# Tuning a nanobody against a bacterial DUF3791 protein

The target is a bacterial DUF3791 domain-containing protein.

Target sequence: MDEKSQIIYMQTRLTRLAAERWKMSLPQVATLFEEKGVYHYIAKMWDLFHVEGDLAVLDDVKQYLDAKGATCG

Starting nanobody, numbered sequentially rather than by an antibody scheme: EVQLVESGGGVVQPGGSLRLSCAASGFTSSHYDFYWYRQAAGIERELIASIIGRDIRGYVDSVKGRFTISRDNSENTMYLQMNSLRAEDTGLYYCTAESDIVDRRTTRIVEYWGQGTLVTVSS

Every structure and outcome here is a computed prediction, with no binding measurements behind it.

## CDR1 and CDR2 against the target's helices

The first design, p.Asp33Ser, is predicted to bind far worse than its parent, the starting nanobody. Asp33, in CDR1, forms a salt bridge with the target's Lys68. Serine is small and neutral, and with it the nanobody has no reliable placement on the target. A plausible reading is that serine gives up the charge pair and offers nothing in exchange, so the parent keeps Asp33.

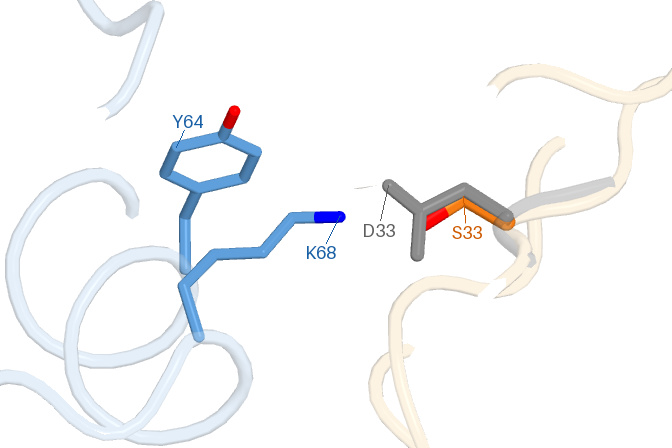
The p.Asp33Ser variant laid onto the parent's pose near target Tyr64 and Lys68, with the old side chain in gray, the new one in orange and target residues in blue. Only one of the repeated predictions is pictured each time, with dashes for its possible hydrogen bonds; a bond that most other predictions lack is treated as absent in the text.

In CDR2, p.Ile56Tyr leaves predicted binding about the same. Ile56 rests against the target's Gln63. Tyrosine keeps that contact and also reaches target Asp60, lying against it and forming a hydrogen bond. The extra interactions bring no net gain, perhaps because the polar groups must shed water to make them, and the mutation is dropped.

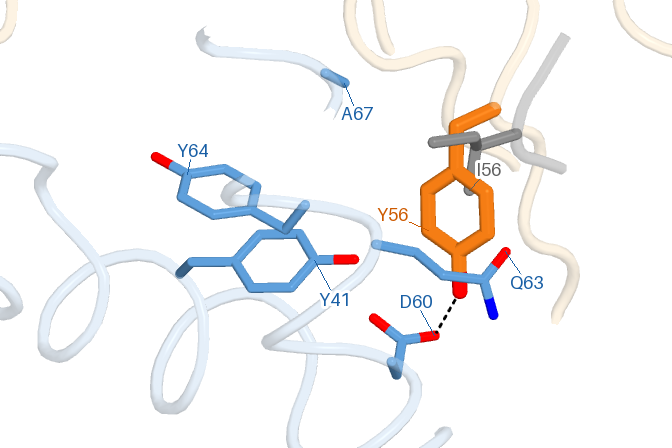
Close-up of p.Ile56Tyr with target Tyr41, Asp60, Gln63, Tyr64 and Ala67.

Another CDR2 mutation, p.Ile52Met, is predicted to weaken binding sharply. Ile52 sits against the target's Tyr41, whereas the methionine design settles into no convincing complex. Both side chains are hydrophobic, which suggests that shape matters: branched isoleucine may fit beside the aromatic ring in a way that longer, more flexible methionine cannot. Ile52 stays.

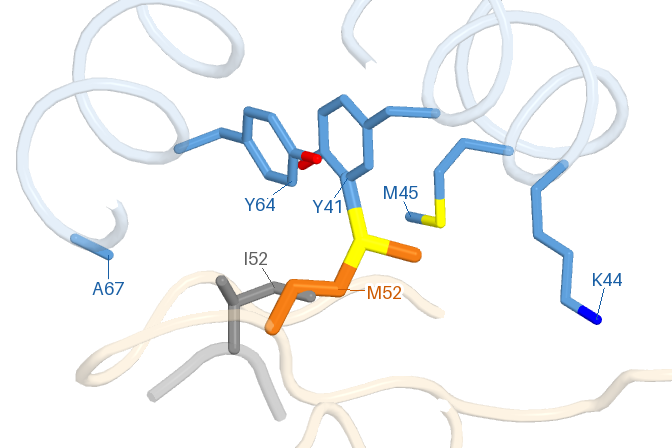
The p.Ile52Met site among target Tyr41, Lys44, Met45, Tyr64 and Ala67.

## CDR3 beside the target's Glu34 and Glu35

The mutation p.Arg105Leu is predicted to be harmless, though no improvement. Arg105 only grazes the target's Glu34 and Glu35, and leucine makes no lasting contact at all. An arginine near glutamates can look important, but such a loose encounter probably contributes little. The parent is unchanged.

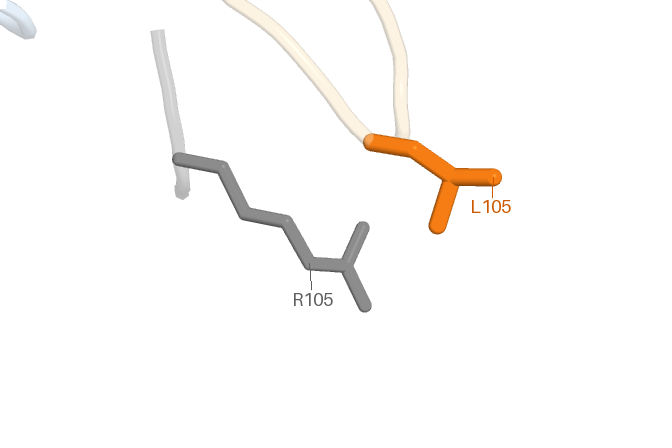
The p.Arg105Leu site, with the parent laid onto the new pose and no target residue near enough to draw.

Next door, p.Thr106Tyr is computed to be neutral. Thr106 brushes target Glu34, while the larger tyrosine lies against both Glu34 and Glu35. Charged, water-loving side chains presumably offer an aromatic ring little reward for covering them, and the tyrosine is not carried forward.

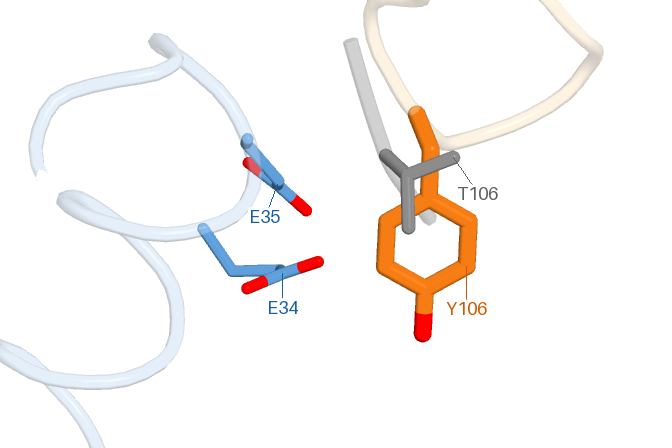
Close-up of p.Thr106Tyr beside target Glu34 and Glu35.

## Around the target's Lys44 and Leu48

With p.Tyr59Val, the nanobody is predicted to bind much worse. Tyr59, in CDR2, has only a glancing contact with target Leu48, yet the valine design lacks a dependable pose. That contact does not explain so large a loss. The ring may support the nanobody's own structure, and it is retained.

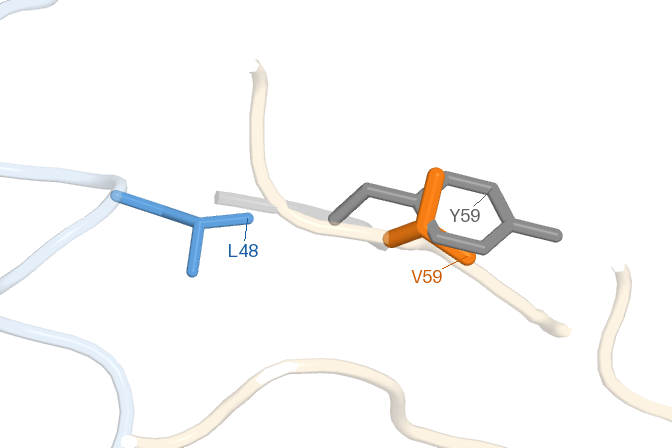
The p.Tyr59Val site next to target Leu48.

The CDR3 mutation p.Glu98Trp is computed to be strongly unfavorable. Glu98 nestles against the target's His40 and Lys44, making a hydrogen bond to the histidine and a salt bridge to the lysine. With tryptophan, no trustworthy arrangement emerges. A bulky, uncharged ring is probably a poor match for a spot where a carboxylate serves both partners, and the design is discarded.

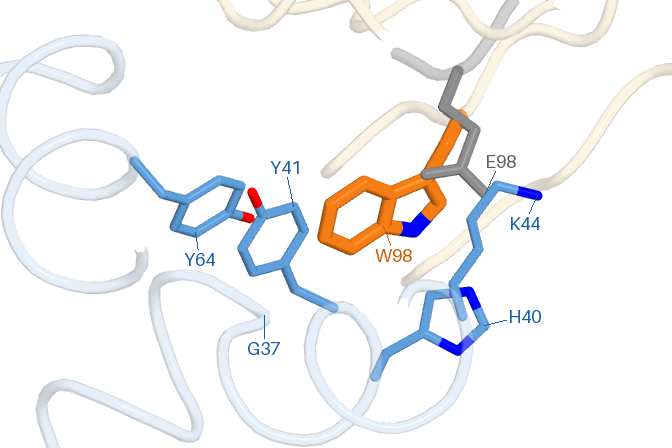
Close-up of p.Glu98Trp with target Gly37, His40, Tyr41, Lys44 and Tyr64.

Further along CDR3, p.Glu111Ala is predicted to diminish binding. Glu111 also forms a salt bridge with target Lys44, which alanine's methyl group cannot do, and the variant's position on the target becomes uncertain. The nanobody's Glu98 is still present, so the lysine appears to favor having both acidic partners. The parent keeps Glu111.

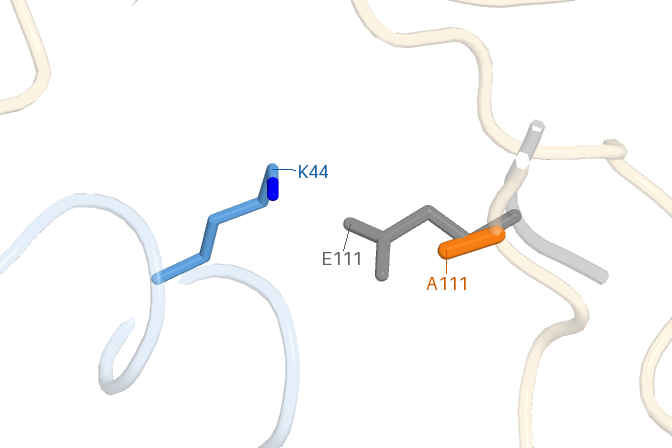
The p.Glu111Ala site with target Lys44.

Back in CDR2, p.Gly58Trp is predicted to be very harmful. Gly58 just skims target Leu48, and the tryptophan design cannot be placed with confidence. There is little direct contact to lose, so the trouble more likely comes from what is added: a broad, rigid ring that may be hard to accommodate here. It is set aside.

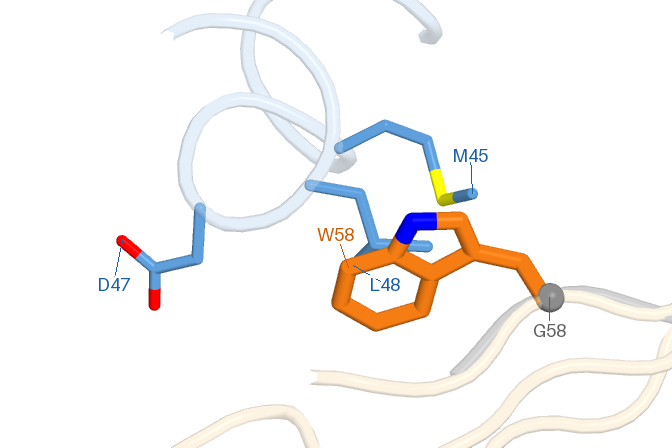
The p.Gly58Trp variant laid onto the parent's pose, with target Met45, Asp47 and Leu48.

## CDR3 and CDR2 near the target's acidic residues

Predicted binding is essentially unchanged by p.Arg104Lys. At this CDR3 position, arginine and lysine alike make only marginal contact with target Glu35. The swap preserves the positive charge at what seems to be the fringe of the interface, and the parent stays as it is.

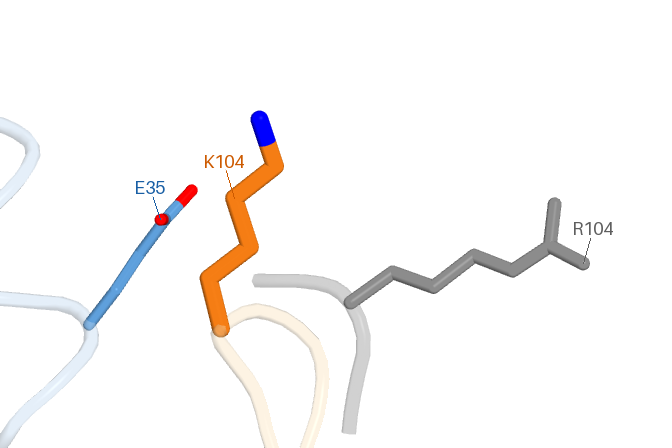
Close-up of p.Arg104Lys near target Glu35, with the parent laid onto the new pose.

The design carrying p.Gly58Asp is predicted to bind worse. Glycine's faint contact with target Leu48 gives way to a complex too uncertain to read. The target's Asp60 lies nearby, so repulsion between like charges is a reasonable guess at the cause. Aspartate is not adopted.

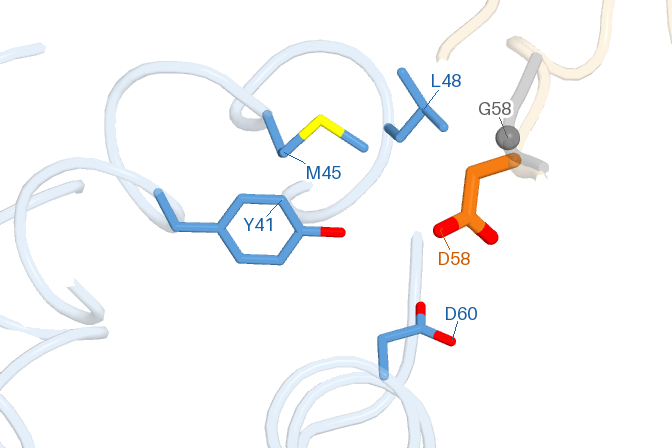
The p.Gly58Asp site with target Tyr41, Met45, Leu48 and Asp60.

## CDR1 and the target's Lys68

The mutation p.Asp33Pro is predicted to be harmless, leaving the design about level with the parent. The salt bridge to target Lys68 disappears, and the proline ring instead leans on that lysine and on target Tyr64.

Other contacts shift too. The nanobody's Tyr35 picks up target Tyr41 and Met45, and its Arg57 gains a salt bridge to target Asp60. Meanwhile, its Tyr37 loses a hydrogen bond to target Lys44, and its Ile52 and Ile56 come away from target Tyr41 and Gln63, respectively. The gains and losses seem to cancel, suggesting that the charge at position 33 is replaceable when other contacts compensate. With no net benefit, Asp33 remains.

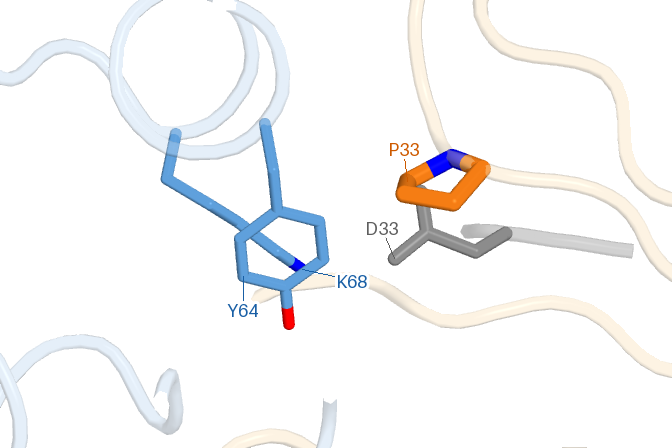
Close-up of p.Asp33Pro with target Tyr64 and Lys68.

At the same position, p.Asp33Asn is computed to be unfavorable. The nanobody adopts a different pose, in which Asn33 forms a hydrogen bond with target Lys62 in place of the salt bridge to Lys68. Asparagine resembles aspartate in shape, but with neither its charge nor proline's packing, it may be unable to hold the original arrangement. The parent again keeps Asp33.

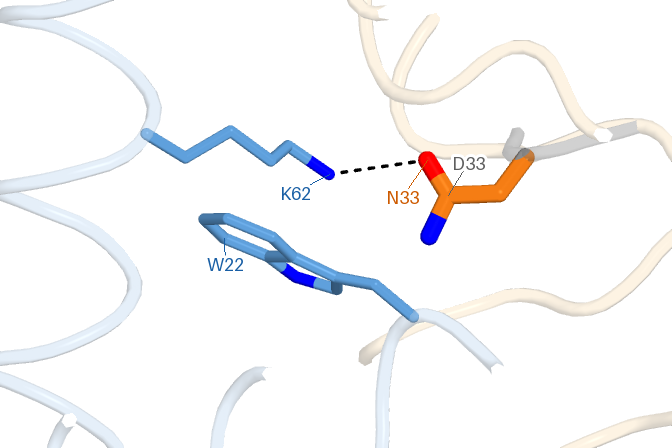
The p.Asp33Asn site with target Trp22 and Lys62, showing the parent laid onto the new pose.

## CDR2 along the target's Asp60, Gln63 and Tyr64

The mutation p.Ile56Leu is predicted to strengthen binding. Isoleucine contacts target Gln63, while leucine touches both Gln63 and its neighbor Tyr64. The side chains are the same size, but leucine branches one carbon further from the backbone, which may help it reach the aromatic ring. That nonpolar contact could be worth more than the polar one tyrosine makes from this position. The Leu56 design becomes the parent.

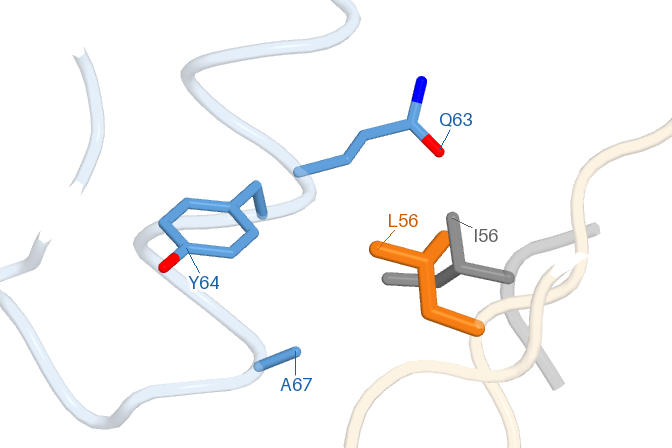
Close-up of p.Ile56Leu with target Gln63, Tyr64 and Ala67.

On this parent, p.Gly58Lys is predicted to boost binding. Gly58 has no consistent contact with the target here. Lysine runs along target Met45, forms a salt bridge with Asp60 and donates a hydrogen bond to Gln63.

Both parts of the side chain seem useful: the flexible hydrocarbon stem suits methionine, and the charged tip suits the polar residues beyond it. This reading also fits the other mutations at position 58, although those are made on the Ile56 parent, since tryptophan is wide and rigid and aspartate carries the opposite charge. Lys58 joins Leu56 in the parent.

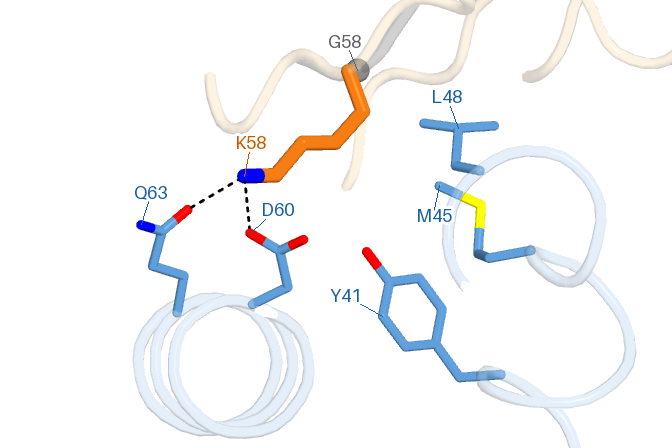
The p.Gly58Lys site among target Tyr41, Met45, Leu48, Asp60 and Gln63.

## Within the CDR3 loop

The mutation p.Glu98Asp is computed to be favorable. Aspartate is one methylene shorter than glutamate, yet it keeps the hydrogen bond to target His40, the salt bridge to target Lys44 and the packing against both.

The differences appear elsewhere. The nanobody's Tyr35 gains contact with target Met45, and its framework Leu47 with target Asp47. Framework Tyr37 now directs its hydrogen bond to the backbone of target Lys44. The shorter acid may let the neighboring surface seat more snugly, though its own contacts do not explain the gain. Asp98 is carried forward.

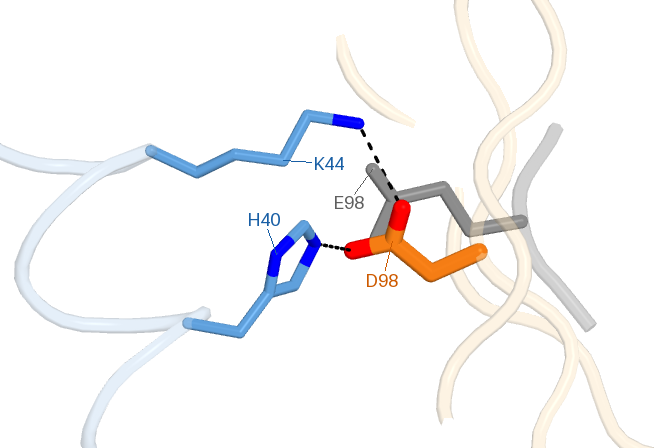
Close-up of p.Glu98Asp with target His40 and Lys44.

With p.Val102Tyr, the nanobody is predicted to bind about as well as the parent. Neither valine nor tyrosine holds a contact with the target from this CDR3 position, so the larger ring apparently has nothing to engage. Val102 stays.

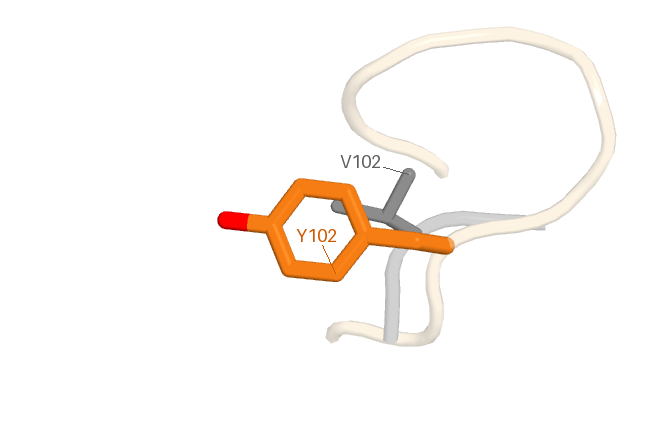
The p.Val102Tyr site, with no target residue close enough to show.

## The whole interface

The best design combines p.Ile56Leu, p.Gly58Lys and p.Glu98Asp. It is predicted to bind far better than the starting nanobody, and its interface is modelled with confidence.

Final sequence: EVQLVESGGGVVQPGGSLRLSCAASGFTSSHYDFYWYRQAAGIERELIASIIGRDLRKYVDSVKGRFTISRDNSENTMYLQMNSLRAEDTGLYYCTADSDIVDRRTTRIVEYWGQGTLVTVSS

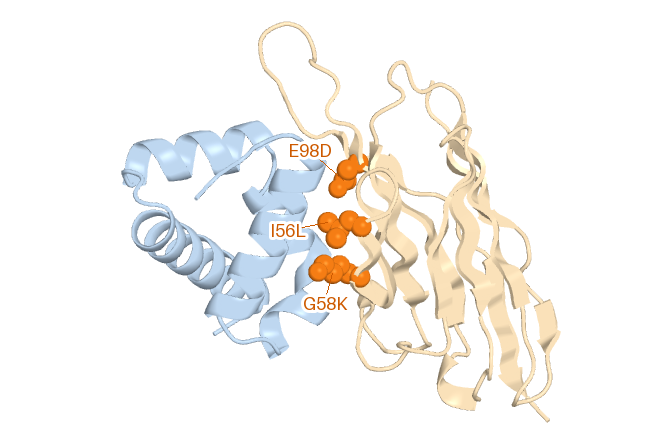
The final complex, with the target in pale blue, the nanobody in pale orange and the side chains changed by p.Ile56Leu, p.Gly58Lys and p.Glu98Asp as orange spheres.

The predictions favor a binder that surrounds the target's Lys44 with acidic and polar groups. In the final nanobody, Asp98 and Glu111 form salt bridges to it, Thr96 adds a hydrogen bond, and Tyr37 bonds to its backbone. Position 98 also engages target His40 and does best with the shorter acid. Charge matching continues with the nanobody's Asp33 opposite target Lys68, and its long, flexible Lys58 opposite target Asp60 and Gln63.

For packing, the predictions favor carefully shaped hydrophobic side chains. The nanobody's Ile52 meets target Tyr41 and Tyr64, its Tyr35 and Leu47 help cover target Met45, and its Ile109 lies against target Gly37 and His40. Leucine is the preferred residue of those tried at position 56, beside target Gln63, although its contact with Tyr64 does not persist in the final complex.

On the binder, the predictions argue against tryptophan at 58 or 98, aspartate at 58, methionine at 52, valine at 59 and removing the acid at 111. They also disfavor serine or asparagine at 33, where proline breaks even. The mutations tried at 102 and 104 to 106 make little difference, so the computed gains come from refining shape and charge where the nanobody already faces the target's helices.